Q: What is the target, and where does the binder sit?

A: It is the endoribonuclease YbeY. The binder, a nanobody, is modelled against a largely hydrophobic loop and helix and the neighbouring strands, with acidic residues around them. Every structure and binding outcome here is computed rather than measured.

Q: The target sequence is: MKLNLSLQQAFKSPDLALKRAHIKKAIETTLDHVEVKTDSEIGIACVDHEQSHRLNLEYRGKDKSTNVLSFPSDIPEEVLPLLDARPLGDLVICIPVVLDEAIEQHKTAQAHFMHMLVHGTLHLLGYDHETSDEDAEEMEALEIEILAKLGLENPYQEQ

The starting nanobody, numbered sequentially rather than by an antibody scheme, is: EVQLVESGGGLVQPGGSLTLSCAASGSTVRFLLQAWYRQAPGKKRELVAGILSDGKTVYMDSVKGRFTISRDNAKNSVYLQMNSLRAEDTAVYYCAARPRRFYVSGKGYWGQGTLVTVSS

Co-folded model of the target and the binder:
């Protein structure tokens, strides 16, 4: 399976060096783990509070910035078989929120950012942690397993 | 912001032809999919024809061989050539465009529609 990554860094921070190869690896590891075999494409935008806030309000009705927004692709089903690479959708990641959360949770900024990539990608694939406790446990278990393959600690451990 | 404006609809006899046009303005955004949909009275809106960013096309079965979608990127326009029209082709035809952009993915832009009536 090949992944086409579109990366836009509308916001950059000296406290988090984002490498395209690491971002691509996190997403590919997620897709491989849940056995996506079709060549895929995904958009990633790294943004500030203002843009995250605006999108969160417009699309979720929440008047605040948030760590990651997932925008699944809405391509007509008749068209999907004709695409060489299936568009998963886009993730919009608010870098300042990720940095703040990393400090609060005693994680490196890199580890927390990688977790947000895995989390958001699972959402684009239709996993959900807000519909039931069972769905939340399934998604968290996937996240733990995928992050372990990336050499990262379980983000749900008690500290 | 993107705006789509359809034109070319009208009244036509069975067996006749029409060309619909859809002009896009307001952005230089490249689209993943540009398409024509139609909605007949009392029916759900359905995909008629689409053209992908790489030029591949899709058609609903009932229009294959009769309709041709095309694109002129220099004019930011998409066309639907409709030949051998039938009464069942009567509908309001909508132009749609779906961008590849990350935070608008899954949101389409729609025109206001143009009426095509096929009647004796």
């Amino acid at each position: 399976m090949k992944l086409n990554l579109s990366l836009q860094q509308a916001f950059k921070s000296p406290d988090l060096a984002l490498k395209r190869a690491h971002i691509k690896k996190a997403i590919e590891t997620t897709l491989d783990h849940v056995e996506v075999k079709t060549d895929s494409e995904i958009g990633i935008a790294c943004v500030d509070h203002e843009q995250s806030h605006r999108l969160n309000l417009e699309y979720r009705g929440k008047d605040k910035s948030t760590n990651v927004l997932s925008f699944p692709s809405d391509i007509p089903e008749e068209v999907l078989p004709l695409l060489d690479a299936r568009p998963l959708g886009d993730l919009v990641i608010c870098i300042p929120v990720v940095l703040d959360e990393a400090i609060e949770q005693h994680k490196t900024a890199q580890a927390h950012f990688m977790h947000m990539l895995v989390h958001g990608t699972l959402h684009l694939l239709g996993y959900d942690h807000e519909t039931s406790d069972e769905d939340a446990e399934e998604m968290e278990a996937l996240e733990i397993e995928i992050l372990a393959k990336l050499g990262l600690e379980n983000p749900y451990q008690e500290q | 912001e993107v705006q789509l404006v359809e034109s070319g609809g009208g009244l036509v006899q069975p067996g006749g032809s029409l060309t619909l046009s859809c002009a896009a303005s307001g952005s230089t955004v490249r689209f993943l999919l540009q398409a024509w949909y139609r909605q007949a009275p009392g029916k759900k809106r359905e995909l008629v024809a689409g053209i992908l960013s790489d030029g591949k096309t899709v058609y609903m079965d009932s229009v294959k061989g009769r309709f041709t979608i095309s694109r002129d990127n220099a004019k930011n326009s998409v066309y639907l050539q409709m030949n051998s029209l039938r009464a069942e082709d009567t509908a309001v035809y909508y132009c749609a465009a779906r961008p590849r952009r990350f935070y608008v993915s899954g949101k389409g832009y729609w025109g206001q529609g143009t009426l095509v009536t096929v009647s004796s």

What holds them together?

A: Binder Leu32, Leu33, Leu52 and Val58 cover the target's hydrophobic stretch from Ile75 to Leu83. In CDR3, Arg98 and Arg100 pair with target Asp74 and Glu41, while the backbones of binder Phe102 and Tyr103 hydrogen-bond to target Asp90. This design is the reference until a mutant outranks it.

Q: Would a nanobody with Leu33Gly, Arg98Glu and Phe102Leu bind better or worse?

A: Far worse, by prediction, with no reliable pose. Glycine removes the side chain that lay against target Pro76 and Val79, and glutamate brings a like charge to target Asp74. Either could hurt, and the effect of Phe102Leu cannot be separated.

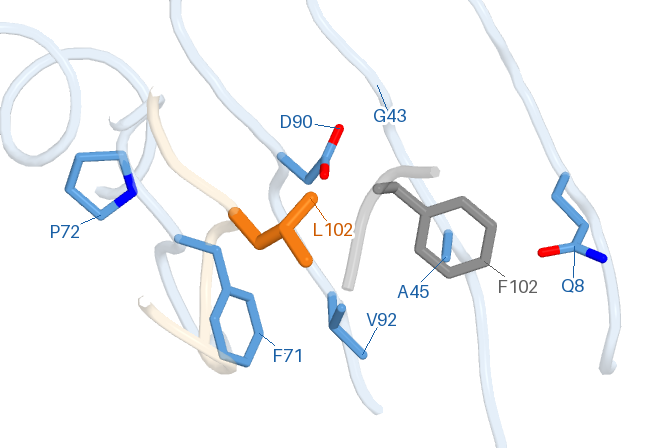
Phe102Leu, overlaid on the reference pose near target Phe71 and Asp90, with the old side chain gray, the new orange and target residues blue. The close-ups each come from a single predicted structure, whose polar contacts are dashed; the text counts only contacts that most of the models share.

Q: Do Arg98Phe, Arg100Asn and Ser105His leave binding unchanged?

A: Yes, predicted binding is about the same, so the reference stays. Both arginines' salt bridges go, but the phenylalanine rests on target Asp74, Ile75 and Pro76, and the histidine on target Tyr59. New packing may offset the lost charge pairs.

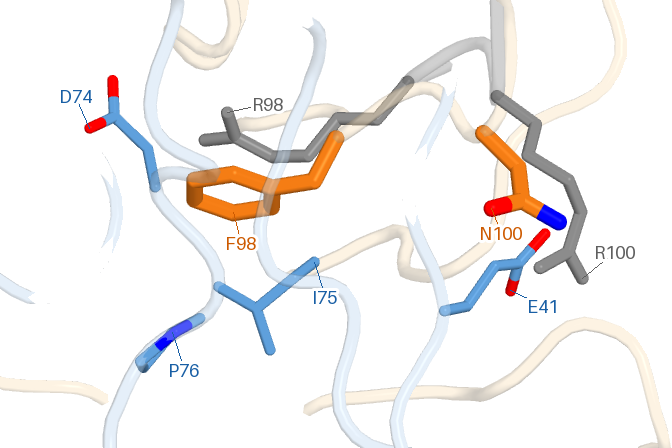
Arg98Phe and Arg100Asn with target Glu41, Asp74, Ile75 and Pro76.

Q: Do Leu32Phe, Asp54Phe and Arg100Asn improve recognition?

A: No, predicted recognition worsens. Repulsion from target Asp84 should ease, but the bridge to target Glu41 is forfeited and a bulkier residue faces target Ile75. Without a dependable pose, the cause is unclear.

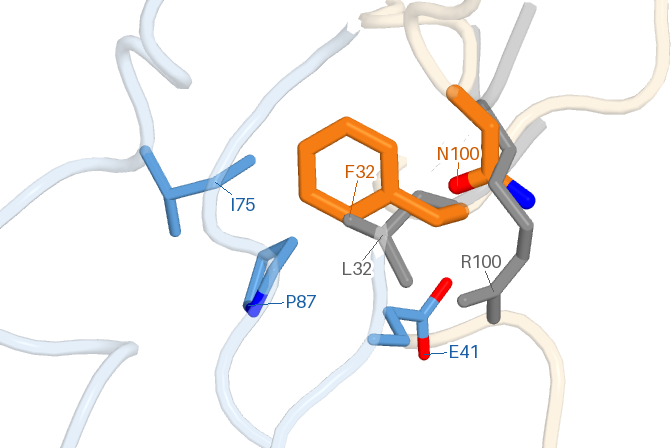
Leu32Phe and Arg100Asn, overlaid on the reference pose near target Glu41 and Ile75.

Q: Would the Arg98Asn, Lys107Gly mutant bind better or worse?

A: Better, in the prediction, and it becomes the reference. Asparagine trades the salt bridge for a hydrogen bond to target Asp74 and contact with target Ile75. The lysine only grazed target Tyr59, so glycine sacrifices little and may let the loop settle.

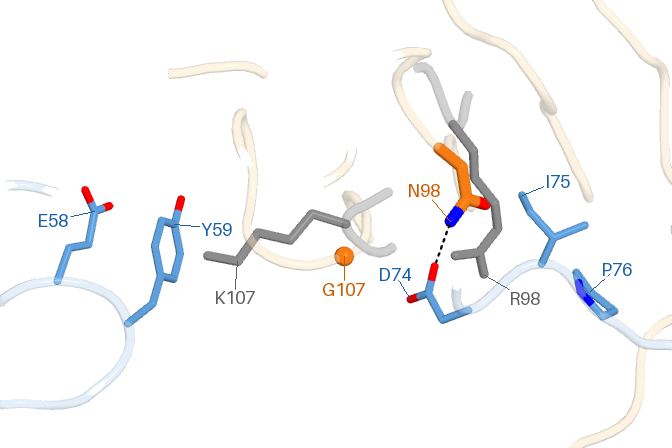
Arg98Asn and Lys107Gly with target Tyr59, Asp74 and Ile75.

Q: Do Leu32Ile, Leu33Ala and Lys56Thr leave binding unchanged?

A: No, predicted binding drops sharply, and no clear pose emerges. Alanine probably cannot cover target Ile75, Pro76 and Val79 as leucine did, and threonine may fall short of lysine's hydrogen bond to the target Leu82 backbone.

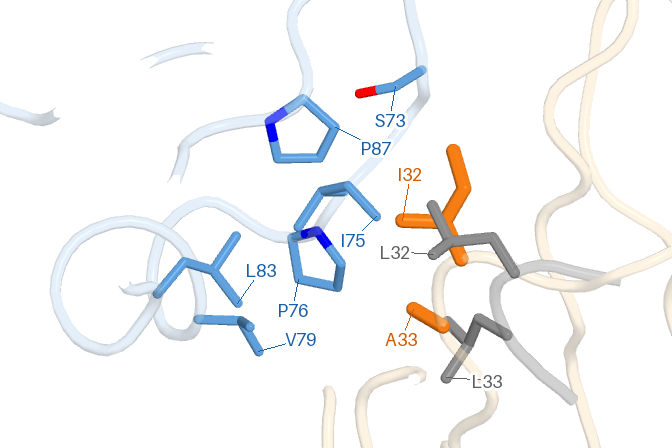
Leu32Ile and Leu33Ala with target Ile75, Pro76 and Val79.

Q: Do Thr57Phe, Asn98Arg and Tyr103Trp improve recognition?

A: Yes, modelled recognition improves, and all three carry forward. Tryptophan spreads over target Gly43, Ile44 and Ala45, a strand surface that plausibly suits a broad ring. Arginine restores the bridge to target Asp74, while binder position 57 remains peripheral. No substitution earns sole credit.

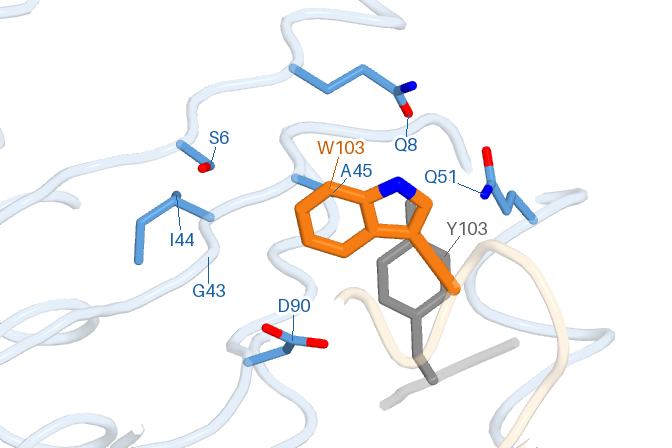
Tyr103Trp with target Gln8, Gly43, Ile44 and Ala45.

Q: Would a mutant carrying Arg98Thr, Arg101Pro and Trp103Val bind the target better or worse?

A: Much worse than the new reference, as computed. Binder Arg101 was bridging target Glu41 and Asp90, which proline cannot do. The bridge to target Asp74 also disappears, and valine loses nearly all of tryptophan's packing.

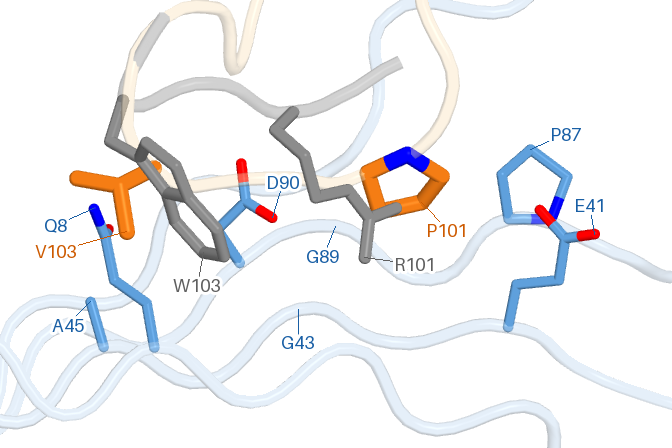
Arg101Pro and Trp103Val with target Glu41, Ala45 and Asp90.

Q: Is binding unchanged by Arg101Lys, Phe102Leu and Gly107Ala?

A: No, it is predicted to fall steeply. Lysine keeps the charge but meets target Ser6 instead of the two acids, suggesting that arginine's forked tip matters. Leucine also gives up the ring's contacts with target Tyr59 and Phe71.

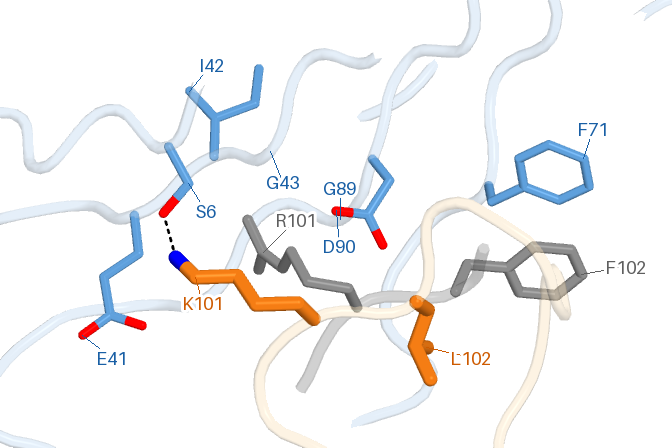
Arg101Lys and Phe102Leu with target Ser6, Glu41, Phe71 and Asp90.

Q: Do Arg101Leu and Gly106Glu improve recognition?

A: No, computed recognition is far poorer. Glutamate gains a salt bridge to target Arg60 and lies against target Tyr59 and Phe71. Leucine, however, abandons target Glu41 and Asp90 as charge partners, and binder Trp103 loses some strand contact. Those losses seem to dominate.

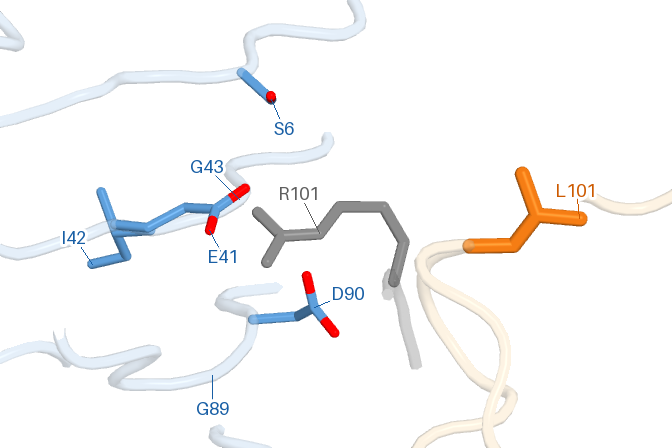
Arg101Leu with target Glu41, Ile42 and Asp90.

Q: Would the Val58Lys, Gly106Met, Gly107Tyr mutant bind better or worse?

A: The prediction is far worse. Methionine reaches target Ser73 and Asp90, and tyrosine target Tyr59, but binder Arg101 and Leu47 lose packing. Lysine touches target Glu78 without forming a salt bridge. Replacing both glycines with bulky residues may distort CDR3.

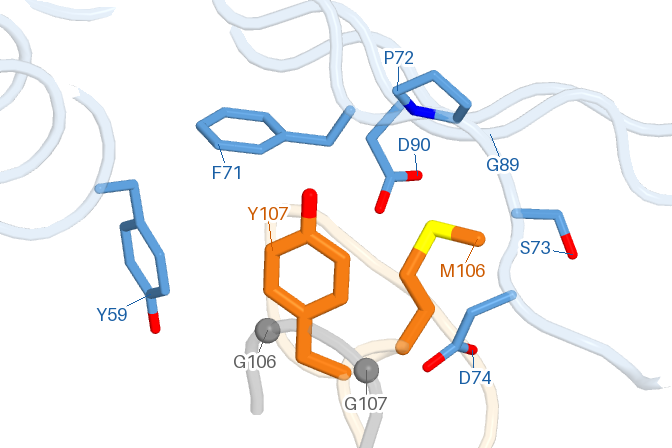
Gly106Met and Gly107Tyr near target Tyr59, Ser73 and Asp90, with the old binder overlaid on the new pose.

Q: Do Phe57Thr, Phe102Leu and Gly106Glu leave binding unchanged?

A: No, predicted binding goes up, making this the reference. Glutamate again pairs with target Arg60 and lies along target Tyr59 and Phe71, this time with binder Arg101 intact. Leucine keeps contact with target Phe71 and the backbone bond to target Asp90, and threonine stays peripheral. Glutamate is the likeliest contributor, though not isolated, and the gain comes despite binder Arg100 losing its salt bridge.

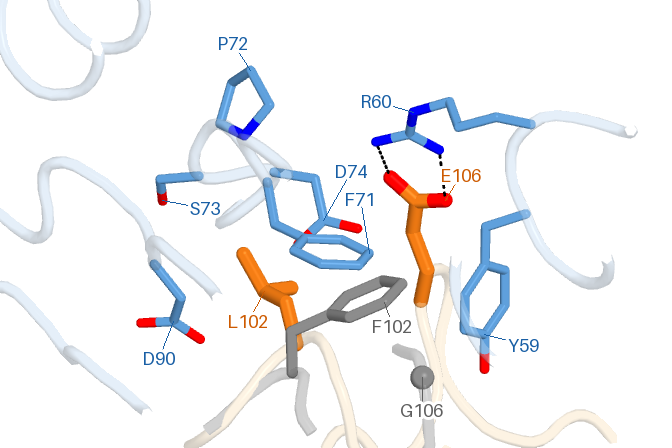
Phe102Leu and Gly106Glu with target Tyr59, Arg60, Phe71 and Asp90.

Q: Do Arg101Thr and Leu102Asp improve recognition?

A: No, it is expected to worsen greatly, and the pose is unresolved. Threonine cannot form salt bridges with target Glu41 and Asp90, and aspartate would put a negative charge beside that same Asp90.

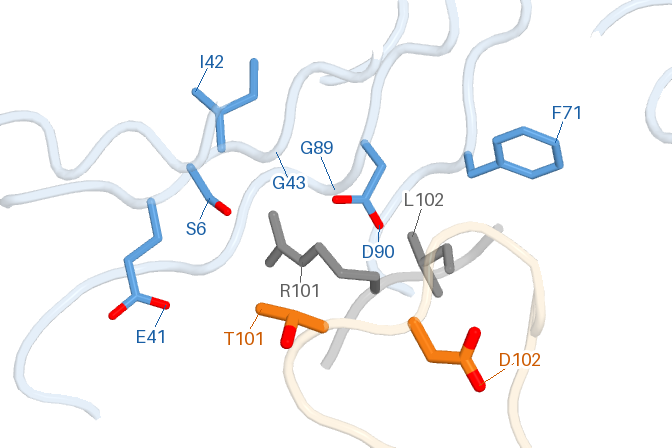
Leu102Asp and Arg101Thr with target Glu41, Phe71 and Asp90.

Q: Would the Arg101Leu, Trp103Pro, Glu106Ser mutant bind better or worse than the reference?

A: Far worse, as modelled. Leucine and serine surrender the salt bridges at their positions, and proline only skims target Ala45 and Val92. Binder Arg100 regains target Glu41, apparently too little to compensate.

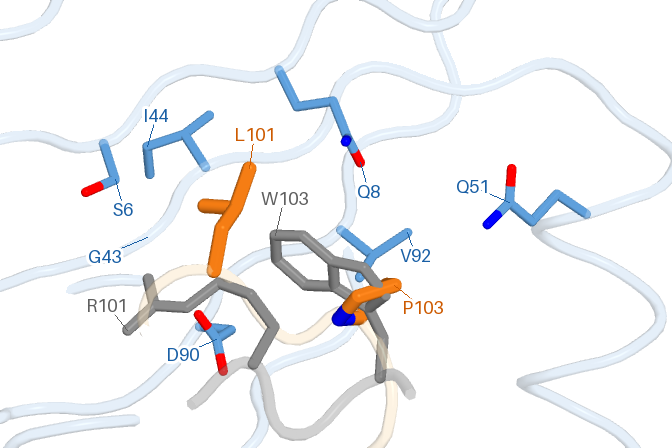
Trp103Pro and Arg101Leu with target Gly43, Asp90 and Val92.

Q: Is binding unchanged by Trp103Val, Ser105Val and Glu106Trp?

A: No, computed binding goes down heavily. Binder Val103 cannot reach the target strand from Gly43 to Ala45, and binder position 105 stays marginal. The new tryptophan adds contact with target Pro72 but cannot form the salt bridge to target Arg60.

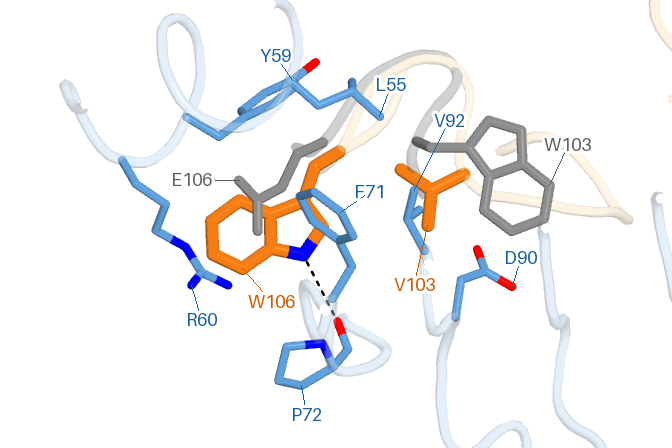
Trp103Val and Glu106Trp with target Tyr59, Arg60, Phe71 and Pro72.

Q: Do Arg98Thr and Trp103Val improve recognition?

A: No, predicted recognition is much weaker. The bridge to target Asp74 and most of the tryptophan's packing vanish, and the binder shifts. Even the unaltered binder Arg101 loses its salt bridges, so these anchors may depend on one another.

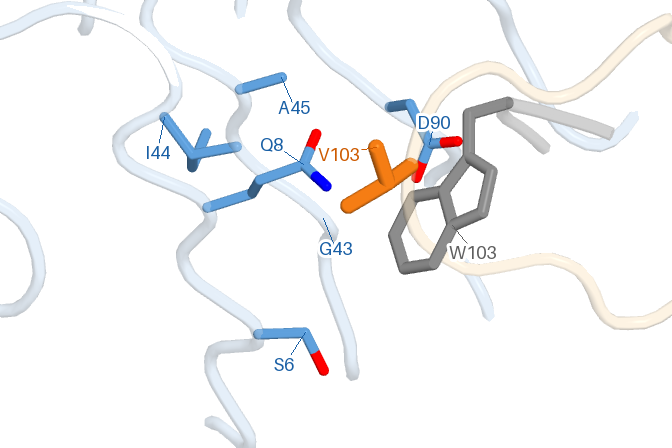
Trp103Val near target Gln8, Gly43 and Asp90, with the old binder overlaid on the new pose.

Q: Would the Arg98His, Leu102Tyr mutant bind better or worse?

A: Far worse, by prediction. Histidine swaps the salt bridge to target Asp74 for a hydrogen bond, while tyrosine still meets target Phe71 and keeps the backbone bond to target Asp90. These modest changes do not explain so large a drop.

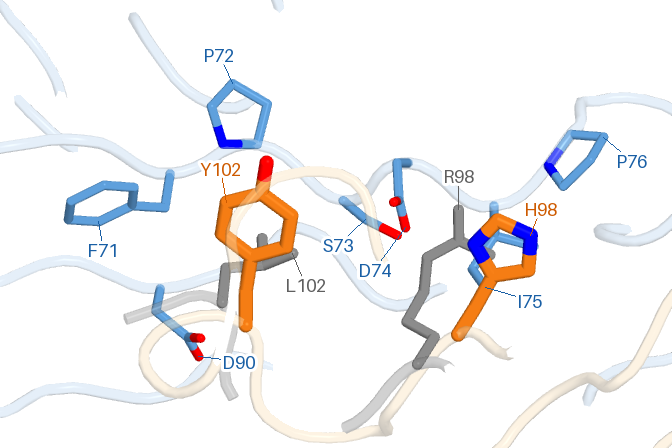
Leu102Tyr and Arg98His with target Phe71, Asp74 and Asp90.

Q: Do Leu52Phe and Glu106Phe leave binding unchanged?

A: No, predicted binding plunges, leaving no trustworthy pose. A rigid ring may not fit where leucine nestled among target Val79, Leu82 and Leu83, and the other phenylalanine offers target Arg60 no opposite charge.

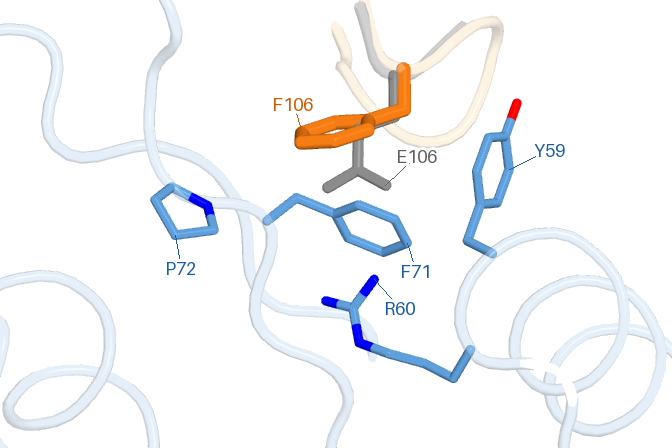
Glu106Phe with target Tyr59, Arg60, Phe71 and Pro72.

Q: Do Leu52Phe, Val58Asn and Val104Leu improve recognition?

A: No, modelled recognition is far worse, and the placement is uncertain. Phenylalanine may again crowd the hydrophobic patch, while polar asparagine replaces a valine that leaned on target Glu78 and Leu82. Binder Val104 had little contact to lose.

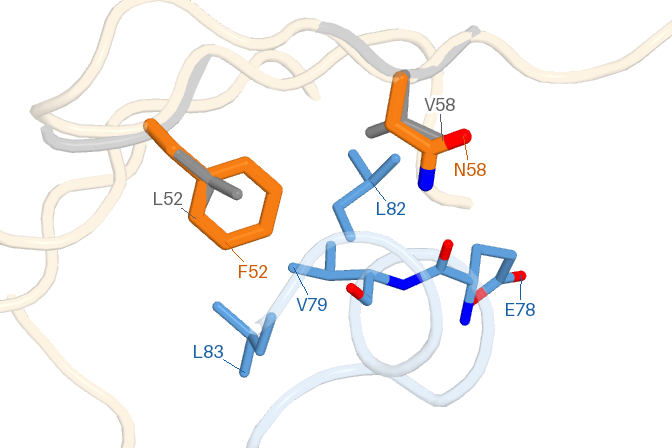
Leu52Phe and Val58Asn, overlaid on the reference pose near target Glu78, Val79, Leu82 and Leu83.

Q: Which design is best overall?

A: The one differing from the start by Phe102Leu, Tyr103Trp, Gly106Glu and Lys107Gly. It is predicted to bind far better than the start, with a confidently modelled interface.

Its sequence is: EVQLVESGGGLVQPGGSLTLSCAASGSTVRFLLQAWYRQAPGKKRELVAGILSDGKTVYMDSVKGRFTISRDNAKNSVYLQMNSLRAEDTAVYYCAARPRRLWVSEGGYWGQGTLVTVSS

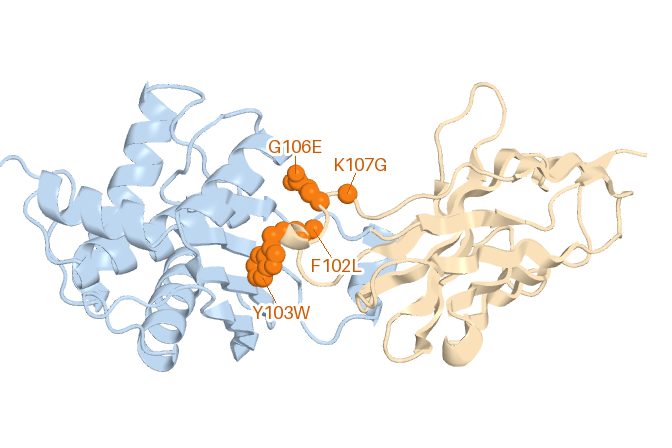
The final complex, with the target pale blue, the binder pale orange and side chains that differ from the start as orange spheres.

Q: What does this target want from a binder?

A: Because substitutions come in groups, individual preferences are inferred. In CDR3, the predictions favor arginine at 101 between target Glu41 and Asp90, tryptophan at 103 across target Gly43 to Ala45, and glutamate at 106 beside target Tyr59 and Arg60. Binder position 102 suits leucine or phenylalanine, with its backbone bonded to target Asp90, and 107 suits glycine. Arginine at 98 pairs with target Asp74, although asparagine and phenylalanine also appear in mutants that hold their own.

Elsewhere, the predictions favor aliphatic side chains at binder positions 32, 33, 52 and 58 against the target's hydrophobic loop and helix, with binder Lys56 beside target Asp84. They argue against shrinking binder Leu33 or Trp103, enlarging binder Leu52, placing acids at binder 98 or 102, and replacing binder Arg101, even with lysine.